Q: What chemical problem does this site pose?

A: The target is L-threonylcarbamoyladenylate synthase from Thermoprotei, possibly just one domain of it. The site is mostly loops, where prolines and other nonpolar residues mingle with charged ones, so a binder must repay the cost of displacing water from an uneven surface. All structures and effects on binding here are a prediction model's presumably reasonable guesses, and none is measured.

Q: Take these as the starting sequences.

Target: MLNGSSTMSKPIILKVNPEKPDIEKIREAAMIVKSGGIIVYPTDTVYGLGATPLNEKAVLRVFRVKERDLSKPLPVLISTLEEGFKLGIFNSRALKLARKFWPGPLTIIVRKKKHVPSVVTGGKEGIGLRIPNYEVTLKLIELCGGAIIGTSANKSGFKAAKSAEEALRILNGKVDLILDAGPSPGGVPSTIVDVTGDMVKIIRIGPIMPDEIEKALGEPVEVIPKPPRVKGK

Binder: MREYTGKEIAERLLQALLAEKEEHPDAESYLQYMKYLVKKNRELVEAMMEEVKREGLFTEEEYEMLKKFVESA

Computed backbone of the complex, before any changes:
């Protein structure tokens, strides 16, 4: 008989100082991810919920934890542009945006490569990639082998967690580890831009405004977002 | 940004402001977009606000929400 463990599930909680992170704690978190576990981790925007993108069982667990529609793509955080080339096909627009805004709060949707599991992209051809501007996260991704699922640490219909404490309250019992680096510095999810079609499309407006994208590309962009629906409306 | 009428901008803005009052998780990001729309279409939005007031298209409370946002954008 397990002493209370069979009736309770507690994540490992590792605190790191984001200014001088303990690499061995980050390595411990990375080993959980590489073993097929799922973790909560800090980013330059909000806290993320992560898994190895090439482990379909772990990715499906992320969908279950978030109660997320399987048809909705999960973004992937990468440690370097070279790691991005392993996952997606970067056209000239994608390269211009990556050079300008990465590391930073811009997710770029490019065509995925065939070996990336369809579950990651909800069966769609586009994969959202981002190099985060946060030392703890970059080291974590590197130690995970260059890529990690980078969806927000929340359930559908809830605001993204901006601290490990918030993530713990929302996701306690659902994840294997929480890497706690204190409050997230950005607090707003990334801007998402899709460069796979004829027109560049802004799918979500975050810290980088459409004008900044247009200036970087030297061409107009289409802004897609619609007003969020209010309950009962 | 394609062709939006002033009324469409006002309706989208009002929905986003109501979503903010309900603490909808996407409201903050969408309101940054609406600020962008107002700045890019300032003249159209200002004409829309005059029409909205003249024609009584929104409640008093709704109009004040729109007015405050447009003035601050």
């Amino acid at each position: 008989m397990l002493n209370g463990s069979s009736t309770m599930s507690k994540p490992i909680i590792l605190k790191v100082n984001p200014e001088k992170p303990d690499i061995e704690k980050i390595r411990e978190a990375a080993m959980i991810v590489k073993s097929g576990g799922i973790i909560v981790y800090p980013t330059d925007t909000v806290y993320g919920l992560g898994a190895t993108p090439l482990n379909e069982k772990a990715v499906l667990r992320v969908f279950r934890v978030k109660e997320r529609d399987l048809s909705k793509p999960l973004p992937v955080l990468i440690s370097t542009l070279e790691e991005g080339f392993k996952l997606g096909i970067f056209n000239s627009r994608a390269l211009k945006l990556a050079r300008k805004f990465w590391p930073g709060p811009l997710t770029i949707i490019v065509r995925k490569k065939k070996h990336v599991p369809s579950v990651v992209t909800g069966g769609k051809e586009g994969i959202g990639l981002r190099i985060p501007n946060y030392e703890v996260t970059l080291k974590l991704i590197e130690l995970c082998g260059g890529a990690i699922i980078g969806t927000s640490a929340n359930k559908s219909g809830f605001k993204a967690a901006k601290s490990a404490e918030e993530a713990l309250r929302i996701l306690n019992g659902k994840v294997d580890l929480i890497l706690d680096a204190g409050p997230s510095p950005g607090g707003v999810p990334s801007t998402i831009v899709d460069v796979t079609g004829d027109m560049v499309k802004i799918i979500r407006i975050g810290p980088i405004m459409p004008d900044e994208i247009e200036k970087a590309l030297g061409e107009p962009v289409e802004v897609i977002p619609k007003p969020p629906r209010v309950k009962g409306k | 940004m394609r062709e939006y009428t002033g009324k469409e901008i006002a309706e989208r803005l009002l929905q986003a402001l109501l979503a903010e009052k309900e603490e909808h998780p996407d409201a903050e990001s969408y309101l940054q977009y609406m600020k962008y729309l107002v700045k890019k279409n300032r003249e159209l939005v200002e004409a829309m606000m005059e029409e909205v007031k003249r024609e009584g298209l929104f409640t008093e409370e709704e109009y004040e929400m729109l007015k405050k946002f447009v003035e601050s954008a």

The first mutant changes the binder's A to V at position 19, in helix 1, and H to A at position 24, in the following loop. What happens?

A: The starting binder has no reliable placement on the target, so neither old residue has known partners. Computed binding goes down. The mutant is also unplaced, and the two effects cannot be separated.

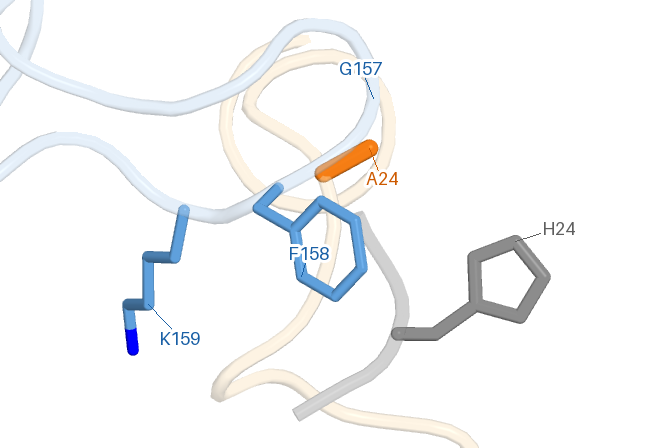
H to A at position 24 near target G157, F158 and K159, with the old binder overlaid on the new pose, the old side chain gray, the new orange and target residues blue. Here and below, any dashes link polar atoms that lie close in one sampled model; the discussion ignores those that don't recur across predictions.

Q: What about L to E at position 18, in helix 1?

A: L18 has no defined partner yet. Computed binding drops, and the pose stays uncertain. Trading a nonpolar side chain for a charge may be costly, but no contacts show this.

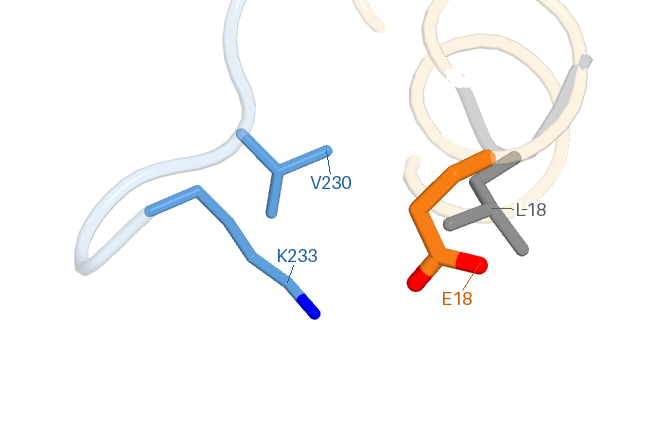
L to E at position 18, with target V230 and K233.

Q: And E to V at position 22, in helix 1, with E to D at position 28, in helix 2?

A: Neither glutamate has assignable contacts. The pair lowers computed binding. Valine and aspartate both favor helices less than glutamate does, a possible cost, though the binder remains unplaced.

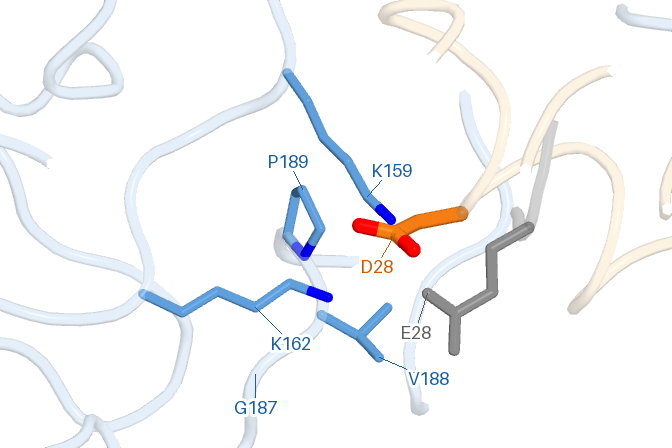
E to D at position 28, with target K159, K162 and V188.

Q: How does E to I at position 22 do alone?

A: With E22's partners still unknown, computed binding goes down. No dependable pose explains it, but both mutants with a branched nonpolar residue here fare worse.

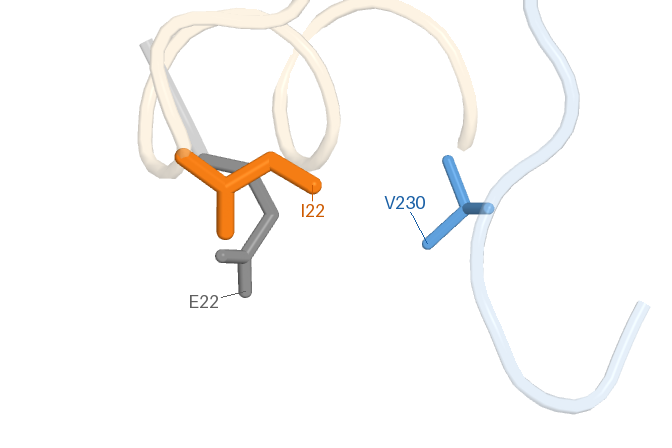
E to I at position 22, with target V230.

Q: What comes of P to A at position 25, in the loop?

A: What P25 touches is unresolved. Computed binding falls, again without a settled pose. Proline restricts the backbone, so alanine may loosen the turn between the helices.

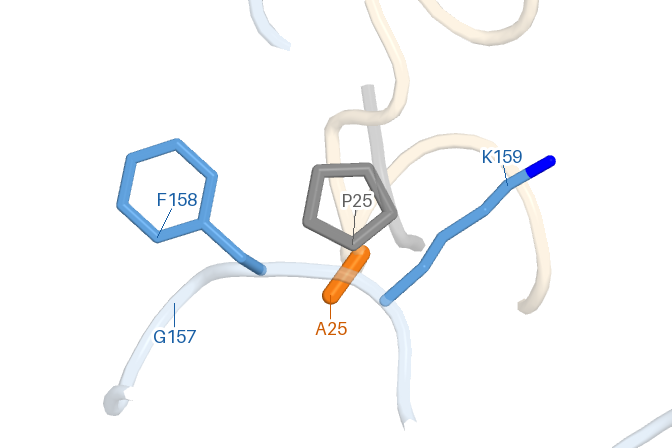
P to A at position 25, with target G157, F158 and K159.

Q: And A to I at position 16, in helix 1?

A: A16 has no established contacts. The larger residue takes computed binding down, and no trustworthy interface emerges to say why.

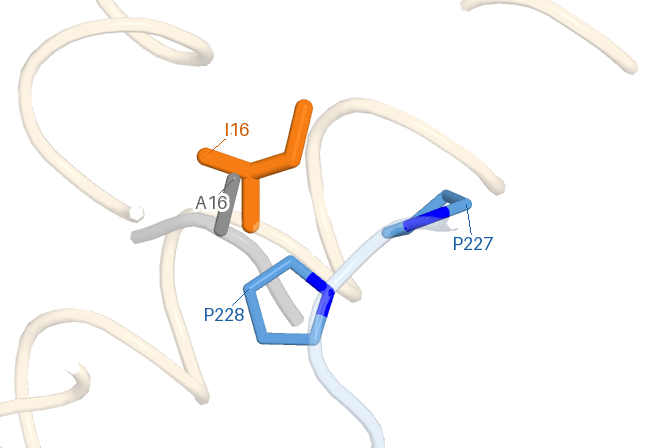
A to I at position 16, with target P227 and P228.

Q: What about Y to Q at position 30, in helix 2?

A: Y30's partners are undetermined. Computed binding stays about level, and the parent sequence is kept. With neither version placed, this says little about the ring's worth in a docked binder.

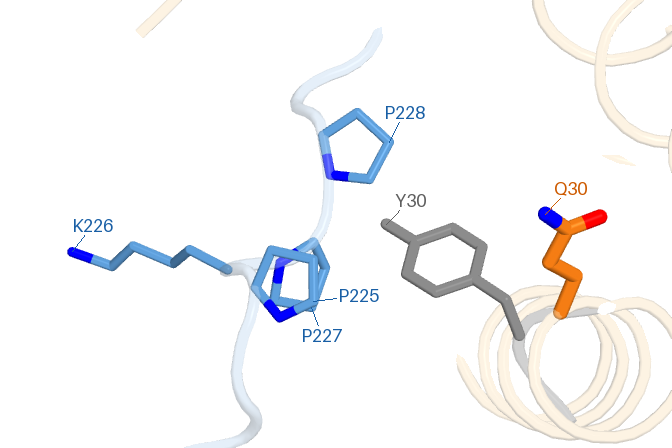
Y to Q at position 30, with target P225 through P228.

Q: And Y to I at position 33, in the same helix?

A: Y33 has no assignable neighbors on the target. Computed binding goes down, and the placement remains unclear. Isoleucine may be a poor substitute for a flat ring.

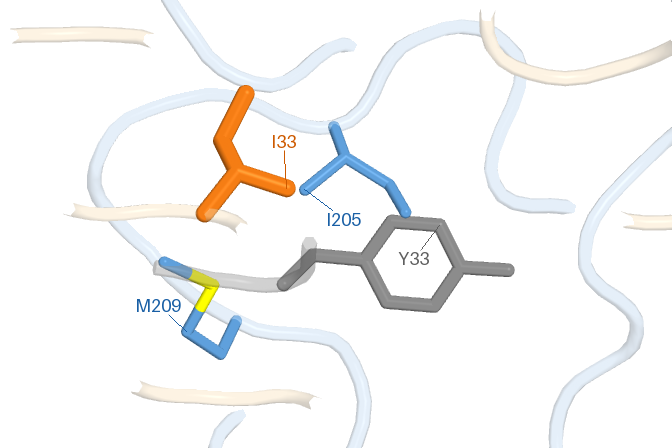
Y to I at position 33 near target I205 and M209, with the old binder overlaid on the new pose.

Q: How does R to Y at position 12, in helix 1, fare?

A: R12 has no known partner. Computed binding goes up, and this mutant becomes the parent sequence. The binder now has a credible pose, with Y12 against target P227. Aromatic rings stack well on proline, which probably helps, as may removing a positive charge near target K226 and R229.

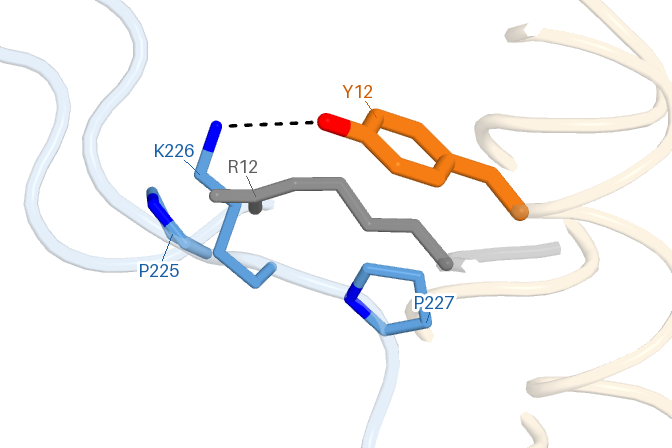
R to Y at position 12, with target P225, K226 and P227.

Q: What about R to D at position 2, in the opening loop, with K to R at position 40, in helix 2?

A: R2 makes no consistent contact with the target, while K40 forms a salt bridge with target D211. Computed binding goes down, and the pose becomes uncertain. Arginine keeps the charge at 40 but changes its geometry, and the charge reversal at 2 could equally be responsible.

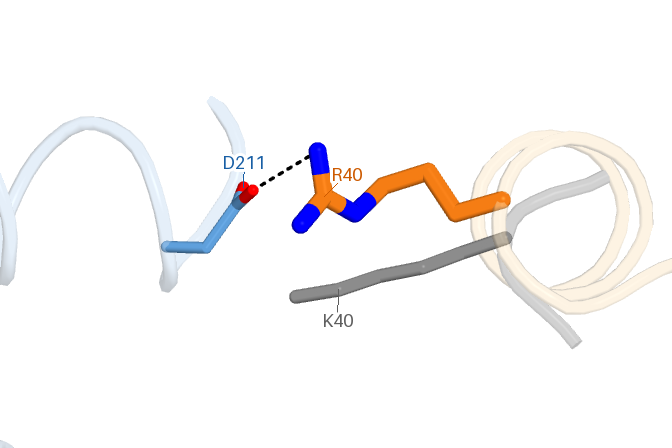
K to R at position 40, with target D211.

Q: And Y to N at position 36 with K to Y at position 40, both in helix 2?

A: Y36 lies against target M209 and D211 and hydrogen bonds to D211, the residue K40 pairs with. Computed binding falls sharply, and the binder loses its defined placement. Removing a ring and a salt bridge together plausibly releases this patch, though their shares are unknown.

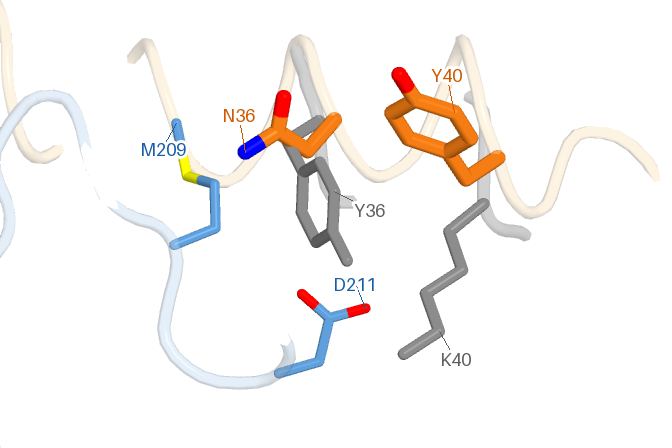
Y to N at position 36 and K to Y at position 40 near target M209 and D211, with the mutant overlaid on the earlier pose.

Q: What follows from Q to R at position 15, in helix 1, with Y to W at position 30?

A: Q15 rests on target P227, and Y30 on target K226, P227 and P228. Computed binding goes up greatly, making this the parent sequence. R15 keeps the P227 contact and hydrogen bonds to that residue's backbone, despite the nearby positive charge of target R229. W30 spans target I205, P225, K226 and P227. Elsewhere, binder L18 gains target V230, while binder Q32 leaves target V188. The new hydrogen bond and the broader ring could each contribute, and neither is tested alone.

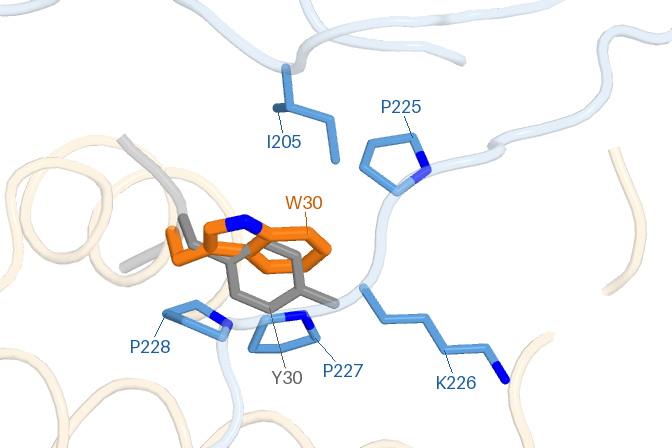
Y to W at position 30, with target I205 and P225 through P228.

Q: And A to M at position 16 with E to R at position 22?

A: A16 just grazes target P227, and E22 lies against target V230. A steep drop in computed binding follows, and no reliable pose survives. Methionine may crowd a tight spot, consistent with the isoleucine result at 16. Arginine may also be repelled by the target's positively charged tail.

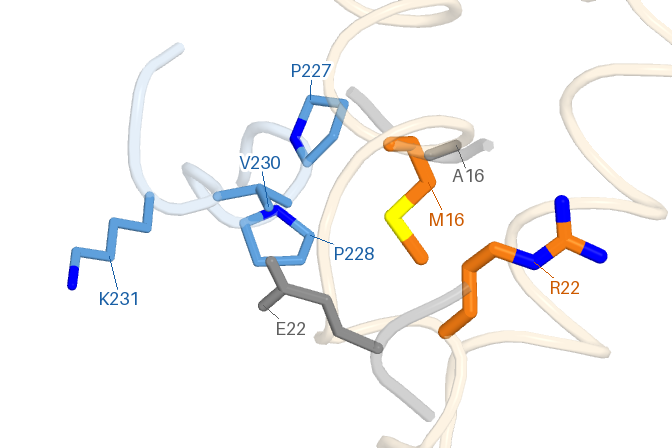
E to R at position 22 and A to M at position 16 near target P227, P228, V230 and K231, with the mutant overlaid on the earlier pose.

Q: What about Y to F at position 33?

A: Y33 now touches target I205, M209 and P210. Computed binding rises, and the mutation joins the parent sequence. F33 keeps I205 and P210 but gives up M209. Binder W30 gains target P228, Q32 regains V188 and Y36 adds P210, while K40 loses its salt bridge. Since isoleucine fared worse in the starting binder, this nonpolar patch seems to prefer a ring, ideally without a hydroxyl that is costly to bury.

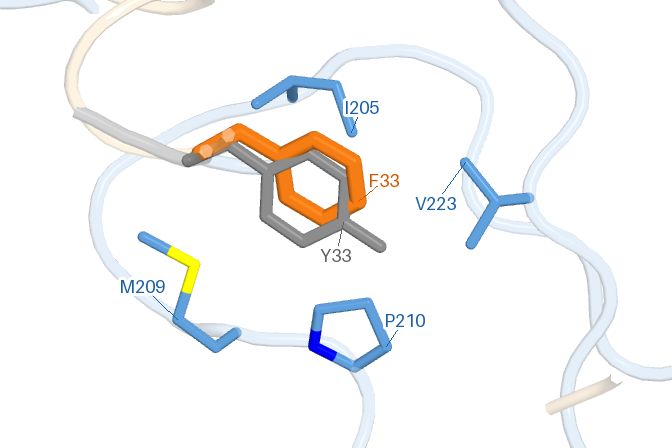
Y to F at position 33, with target I205, M209, P210 and V223.

Q: And L to Q at position 14, in helix 1, with W to Y at position 30?

A: L14 leans on target K233, and W30 covers target I205 and P225 through P228. Computed binding goes down steeply. Q14 has no lasting target contact, while Y30 touches the same residues as tryptophan. Binder A19 gains target P228, but Y12 loses K226, L18 loses K233 and Y36 loses P210. The lost leucine, the smaller ring or both may loosen the fit.

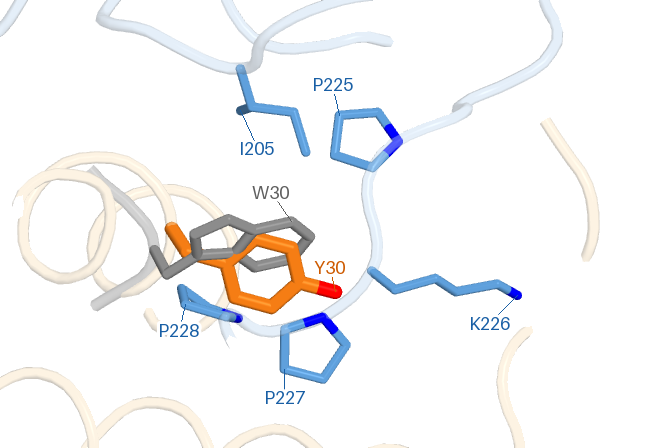
W to Y at position 30, with target I205 and P225 through P228.

Q: Which design is best overall?

A: The one carrying Y12, R15, W30 and F33. Its computed binding is far above the start's, and its interface is predicted with confidence.

Final binder: MREYTGKEIAEYLLRALLAEKEEHPDAESWLQFMKYLVKKNRELVEAMMEEVKREGLFTEEEYEMLKKFVESA

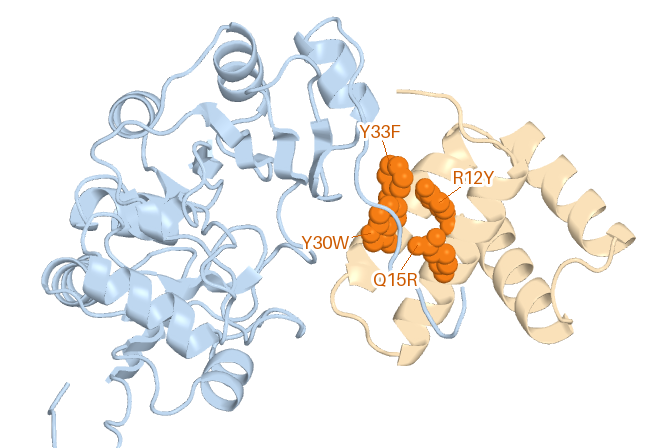
The final complex, with the target pale blue, the binder pale orange and the side chains that differ from the start as orange spheres.

Q: What does this target want from a binder?

A: The predictions favor aromatic rings on its prolines and nonpolar patches: binder Y12 on target K226 and P227, W30 across I205 and P225 through P228, F33 on I205 and P210, and Y36 along M209 through D211. They also favor a donor such as binder R15 for the target's P227 backbone. Support is most direct for Y12 and F33, each introduced alone.

Around that core, the modelled interface uses binder leucines 14 and 18 against the target's tail and P25 against target G157 through K159. Binder E28 and E62 form salt bridges with target K162 and K233, respectively, while the K40 bridge appears dispensable.

The predictions argue against bulk at binder position 16, a negative charge at 18, replacing E22 or P25, and losing the ring at 33. With less certainty, because the mutations come in pairs, they also discourage a polar residue at 14 and shrinking W30 or Y36.